Q: What surface does the binder cover on this target, a bacterial disulphide bond isomerase DsbC/G N-terminal domain-containing protein?

A: It covers a hydrophobic patch where a helix, strands and loops meet, along with its polar rim.

Q: The target sequence is: MTKKYLAMLVFVLLAGCSSAPSKEQVKESMKKLIPVDFQVVDVRAVSQVPGLVEVVIKAGNQPMVIYMDKKAKYVLSGSLMEVDTKKNLTRETVTKYQTK

The starting 80-residue minibinder is: SEAEAIGEFLYNLPVNYAQNQDPENFDDDDDEDDDVSDEELIREILSSPPGSAAATAAFLRLMRRQRRKYKRALRKLLSQ

This is the structural model for those sequences.
Amino acid sequence: MTKKYLAMLVFVLLAGCSSAPSKEQVKESMKKLIPVDFQVVDVRAVSQVPGLVEVVIKAGNQPMVIYMDKKAKYVLSGSLMEVDTKKNLTRETVTKYQTK
Amino acid sequence: SEAEAIGEFLYNLPVNYAQNQDPENFDDDDDEDDDVSDEELIREILSSPPGSAAATAAFLRLMRRQRRKYKRALRKLLSQ
């Protein structure tokens, strides 16, 4: 297998099949709604809820979690709870990014 | 209106932020500066240049205030 085919395969994978928007797409979308200084620190698909994207932003070093669609066109603010366990999955994410 | 919708979103973000904090991870916040209302802070954010220090400071002040309110409410609920 040649190096060209491997590099080609990697490019196709990175460009084609994303289940989450890029940090840049998220930043551009959220700047339209949030007129404060913030940083997008993580963007990932929520495996438990197909089509839902979890976004972590920081304002003044404080992590906040918001949810978006895969194209970063819609935003939802709230808590994601697992019904059977009553776990707050949003809080678990916030805790991972808390500086402590 | 567009401004009203944005203002409601900006108000709800700090509320949701506070509710998703682990209360055991709260730092002690100073009991400062209770004379400014939530509505005044939102007005300052919306009237300030986007990304300005004034808008950001007002937003962070909202976040701290909502954390304090949430921590106080939980203490009352759990102390029964």

How are edits judged?

A: Structures and outcomes are computed rather than measured, with each effect read from how predicted interfaces score against each other. Every design edits the reference, the best binder so far. Edited positions always belong to the binder.

Q: What about Y to L at position 17 with F to W at position 59? In helix 1, Y17 hydrogen-bonds to target Q62 and touches M64; in helix 4, F59 rests against target V36, A59 and M64.

A: Predicted binding is reduced. L17 touches target M64 and V65 but makes no hydrogen bond, and W59 loses target A59. Binder L60 also loses its contacts. Either edit could be responsible.

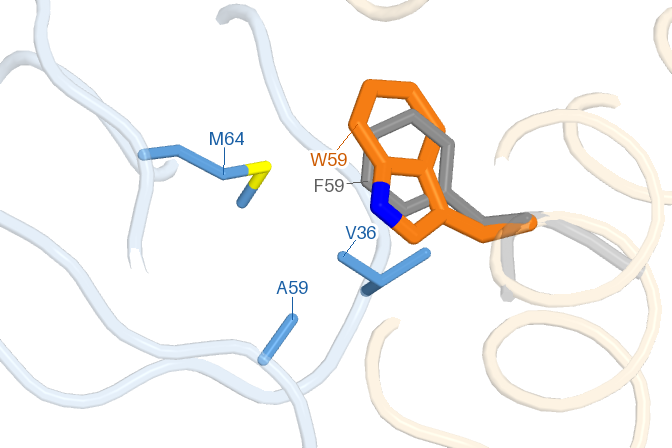
F to W at position 59, old side chain gray and new orange, with target V36, A59 and M64 in blue. Throughout, dashed lines are the polar contacts of just the one model drawn; a bond that most other predictions lack is treated as absent in the text.

Q: And R to Q at both positions 43 and 67? R43, in helix 3, has no stable contact; R67, in helix 4, hydrogen-bonds to target Q62.

A: This design is inferior by the score. Neither glutamine holds the target, and binder N16 loses contacts with target G78 and the S77 backbone. These losses may matter, but neither edit is isolated.

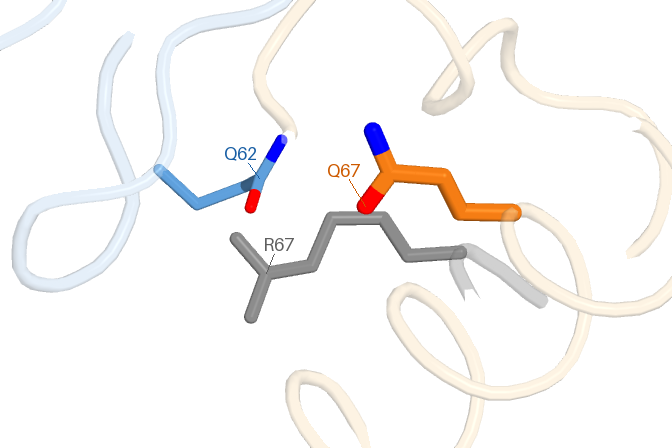
R to Q at position 67, with target Q62.

Q: How about A to W at position 55 with R to L at position 67? A55, in helix 4, grazes target P35 and V36, while R67 bonds to target Q62.

A: Predicted binding is greatly reduced, and the binder cannot be placed reliably. Tryptophan may crowd the target loop, and leucine's side chain cannot hydrogen-bond.

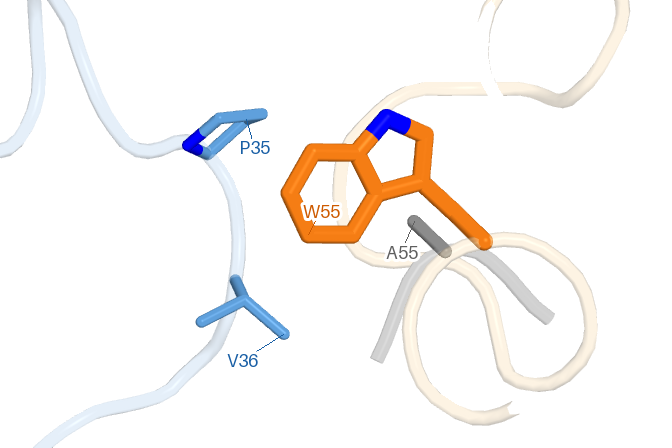
A to W at position 55, with target P35 and V36.

Q: What of E to P at position 24, a loop residue without lasting target contact?

A: It is inferior by the score. Proline makes no contact either, but binder N20 loses its bond to the target G78 backbone, despite gains elsewhere. A stiffer loop may shift the nearby helix.

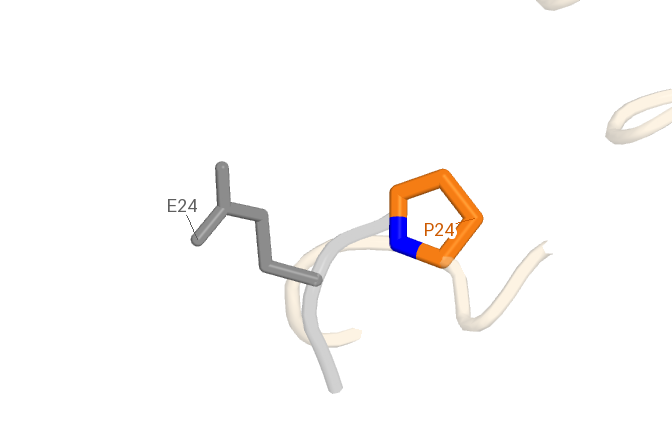
E to P at position 24, the old binder laid onto the new pose, with no target residue nearby.

Q: Take N to Q at position 20 with L to N at position 60. N20, in helix 1, hydrogen-bonds to target S79, N88 and the G78 backbone and touches T90. L60, in helix 4, lies against target A59 and G60.

A: The design is far inferior by the score, with no dependable placement. The longer glutamine may overshoot a tight polar site, or asparagine may give up useful nonpolar packing.

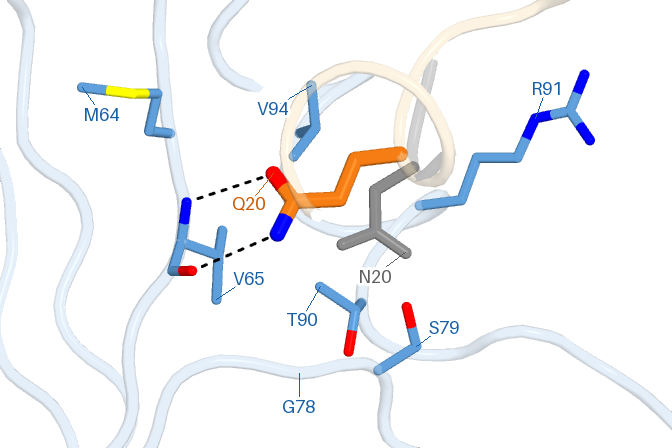
N to Q at position 20, with target residues including G78, S79 and T90.

Q: What follows from L to N at position 13 with Q to E at position 19, both in helix 1? L13 sits against target I34 and M64; Q19's backbone bonds to target R91.

A: Predicted binding is sharply reduced, and the binding arrangement becomes uncertain. A polar amide on the hydrophobic patch is a plausible cause, though the added charge could contribute.

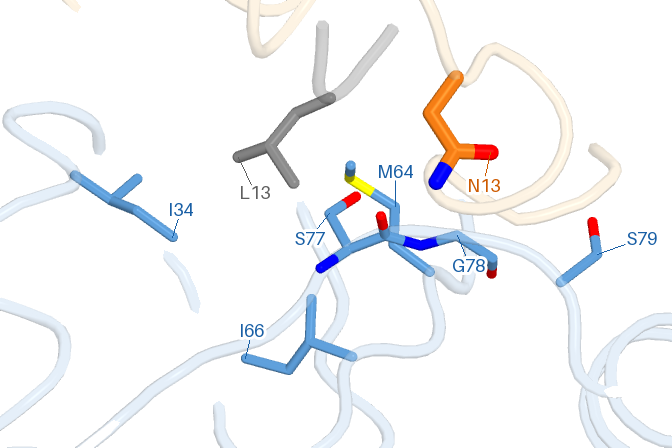
L to N at position 13, laid onto the earlier pose, with target residues including I34, M64 and I66.

Q: And N to Y at position 20 alone, where asparagine bonds to target G78, S79 and N88?

A: By the score, it is inferior. Tyrosine leans on target R91 and V94, and those hydrogen bonds disappear. The site seems to suit a short polar side chain.

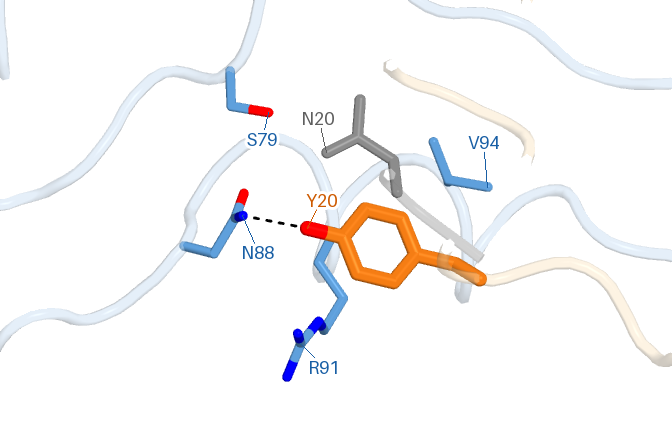
N to Y at position 20, the old binder laid onto the new pose, with target S79, N88, R91 and V94.

Q: What about Y to F at position 17 with L to I at position 60? Y17 contacts target Q62 and M64, and L60 contacts target A59 and G60.

A: Predicted binding is reduced, so the start remains the reference. F17 meets target P63 and M64 but lacks the hydroxyl for bonding, while I60 keeps only target A59. Either loss might explain it.

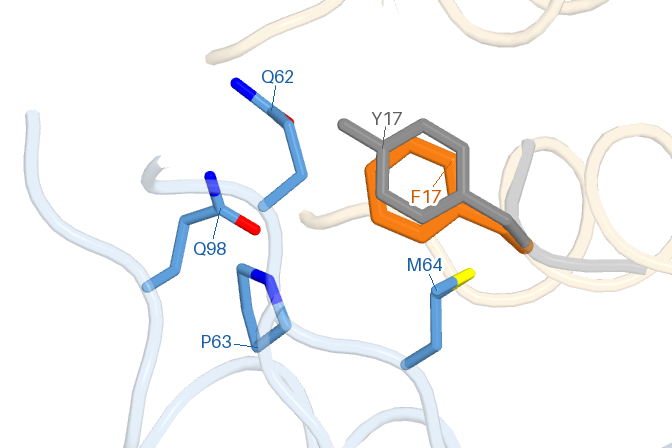
Y to F at position 17, with target Q62, P63, M64 and Q98.

Q: Consider Q to M at position 21 with G to Y at position 51. Both loop residues bond through their backbones, Q21 to target R91 and G51 to target P35.

A: Predicted binding is improved, and this becomes the reference. Y51 keeps the backbone bond, adds a bond to the target K31 backbone, and covers K31, P35 and V36. M21 only brushes the target. That suggests tyrosine contributes more, though the edits come together.

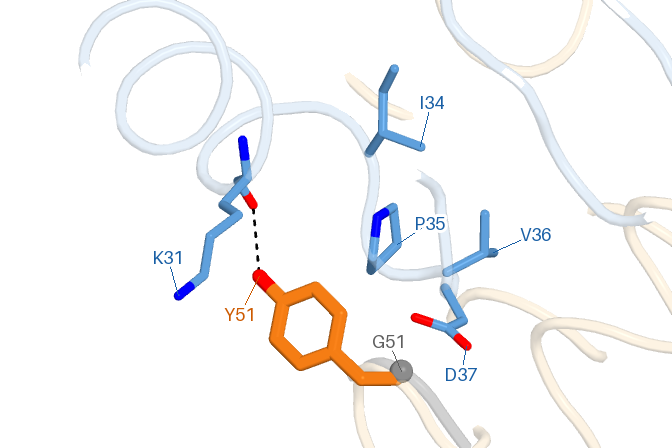
G to Y at position 51, with target residues including K31, P35 and V36.

Q: How does Y to N at position 17 fare? Here Y17 bonds to target Q62 and lies against Q62, P63 and M64.

A: It is superior by the score and is carried forward. N17 hydrogen-bonds to the target P63 backbone while still touching M64. A short amide probably suits this strand, offering a bond that leucine and phenylalanine cannot.

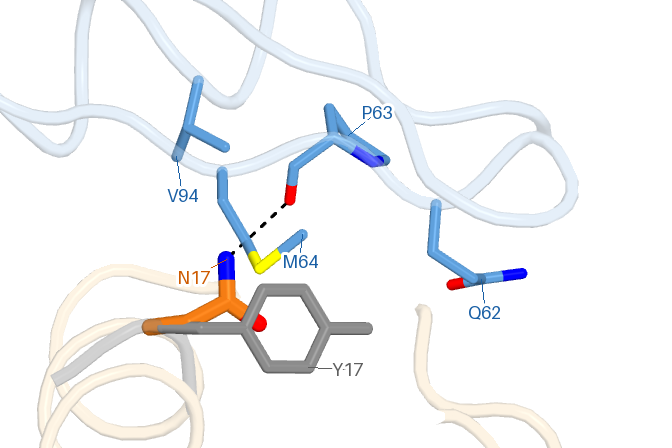
Y to N at position 17, with target Q62, P63, M64 and V94.

Q: And N to L at position 25 with R to Q at position 67? N25, in a loop, skims target Q98; R67 bonds to target Q62.

A: Predicted binding is improved, and both edits join the reference. L25 settles against target Q98, Q67 keeps the Q62 bond, and binder N17 gains a bond to the target V65 backbone. Leucine's added surface may help. Q67 also appears in an inferior design, without its bond, so its effect may depend on context.

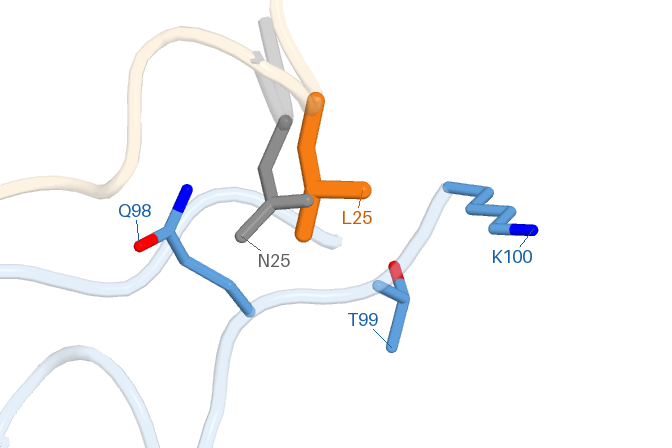
N to L at position 25, with target Q98, T99 and K100.

Q: What of D to P at position 27, in a loop, with A to Y at position 73, in helix 4? Neither original residue holds the target.

A: Predicted binding is essentially unchanged, and the reference stays. Neither replacement engages the target, which probably explains it.

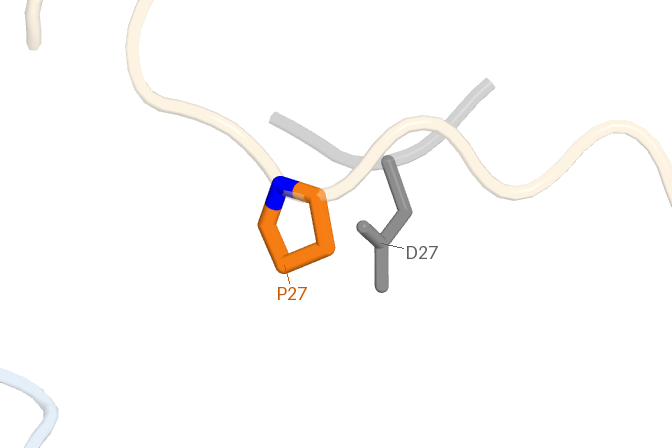
D to P at position 27, with no target residue nearby.

Q: What happens with D to G at position 22? This loop residue's backbone bonds to target Q98.

A: The design is inferior by the score. G22 merely grazes target R91, and binder N17 loses both bonds to the strand. Glycine's flexibility may loosen the loop and its neighbours.

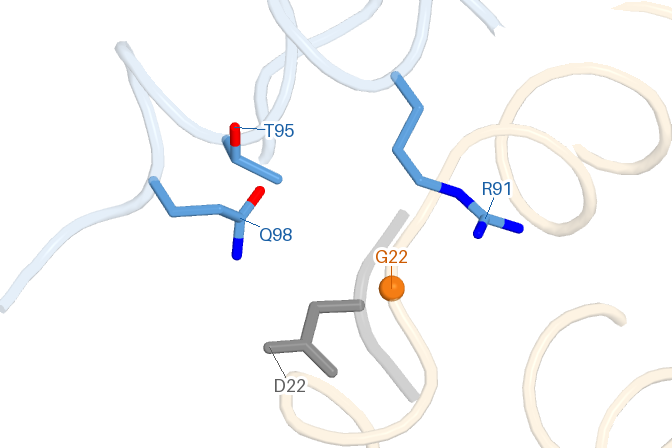
D to G at position 22, with target R91, T95 and Q98.

Q: And Y to G at position 51 with Q to A at position 66? Y51 covers target K31, P35 and V36; Q66, in helix 4, has no stable contact.

A: Predicted binding is reduced. G51 retains only the backbone bond to target P35, A66 makes no contact, and binder N17 loses its bond to target P63. This again points to the tyrosine, without isolating it.

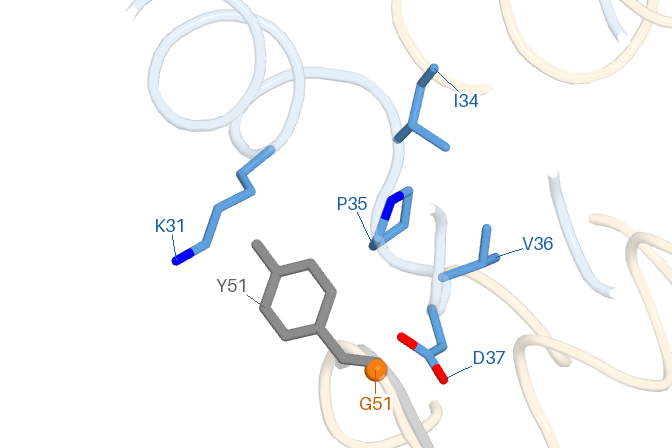
Y to G at position 51, with target residues including K31, P35 and V36.

Q: How about N to E at position 17 with M to L at position 21? N17 bonds to the target backbone at P63 and V65, and M21 now touches target P63, V94 and Q98.

A: This is far inferior by the score. E17 scarcely reaches target V94, and L21 holds nothing. Glutamate is longer, charged and unable to donate a side-chain hydrogen bond, so it probably fits poorly, though losing methionine may also count.

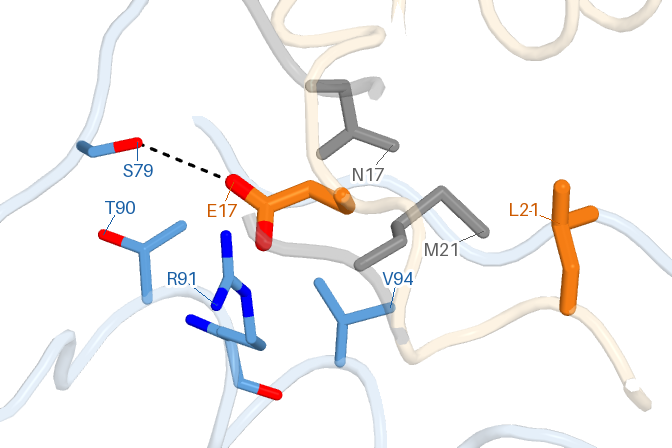
N to E at position 17 and M to L at position 21, the old binder laid onto the new pose, with target S79, T90, R91 and V94.

Q: What about E to T at position 44, in helix 3, with K to R at position 76, in helix 4? Neither has a lasting target contact.

A: The design is about level by the score and is not kept. Both new residues also stay off the interface.

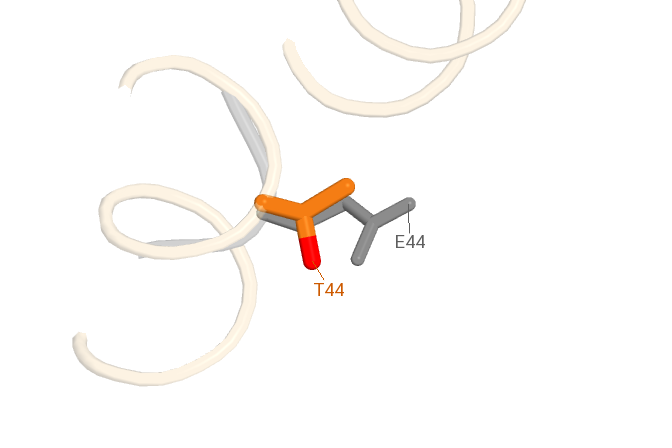
E to T at position 44, with no target residue nearby.

Q: And D to E at position 31, in helix 2, also without steady contact?

A: Predicted binding is about unchanged, so the reference stands. Glutamate keeps the charge and likewise does not engage the target.

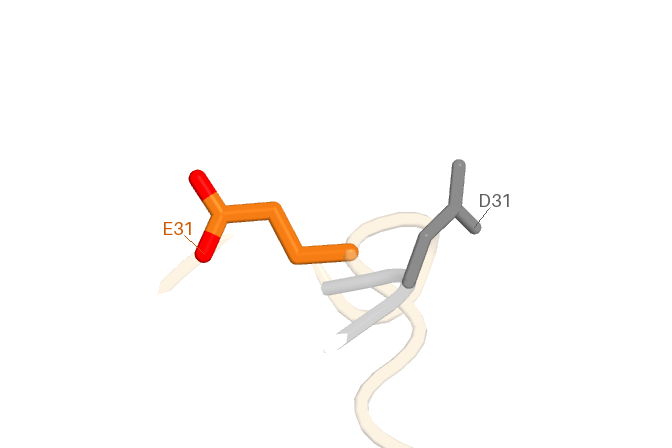
D to E at position 31, the old binder laid onto the new pose, with no target residue nearby.

Q: Which design is best overall?

A: The one carrying N17, M21, L25, Y51 and Q67. It is far superior to the start by the score, with a confidently predicted interface. Its sequence is: SEAEAIGEFLYNLPVNNAQNMDPELFDDDDDEDDDVSDEELIREILSSPPYSAAATAAFLRLMRRQQRKYKRALRKLLSQ

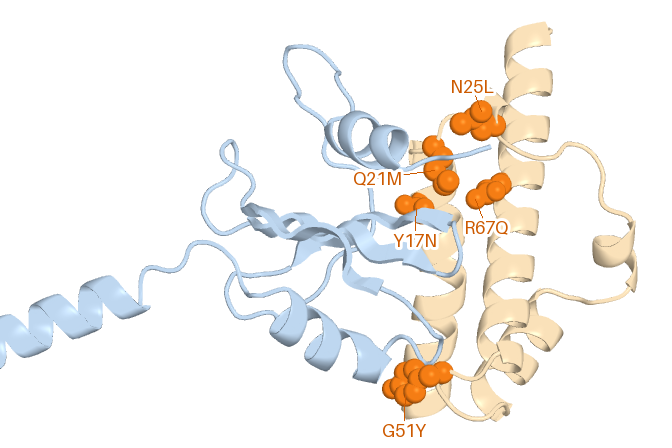
The final complex, target pale blue and binder pale orange, with side chains that differ from the start as orange spheres.

Q: What does this target want from a binder?

A: The predictions favor a hydrophobic centre, with binder F9, L10, L13, F59, L60 and M63 covering the patch around target I34, V36, A59 and M64. Beside it they favor short amides: N17 for the target backbone at P63 and V65, and N20 for target G78, S79 and N88.

At the edges, the favored design has Y51 over target K31, P35 and V36, nonpolar M21 and L25 near target Q98, and Q67 bonding to target Q62, though these come from paired edits. The predictions disfavor larger residues at position 20, glycine at 22 and proline at 24. Less certainly, they disfavor polar residues at 13 and 60, glutamate at 17, tryptophan at 55 or 59, and leucine at 67.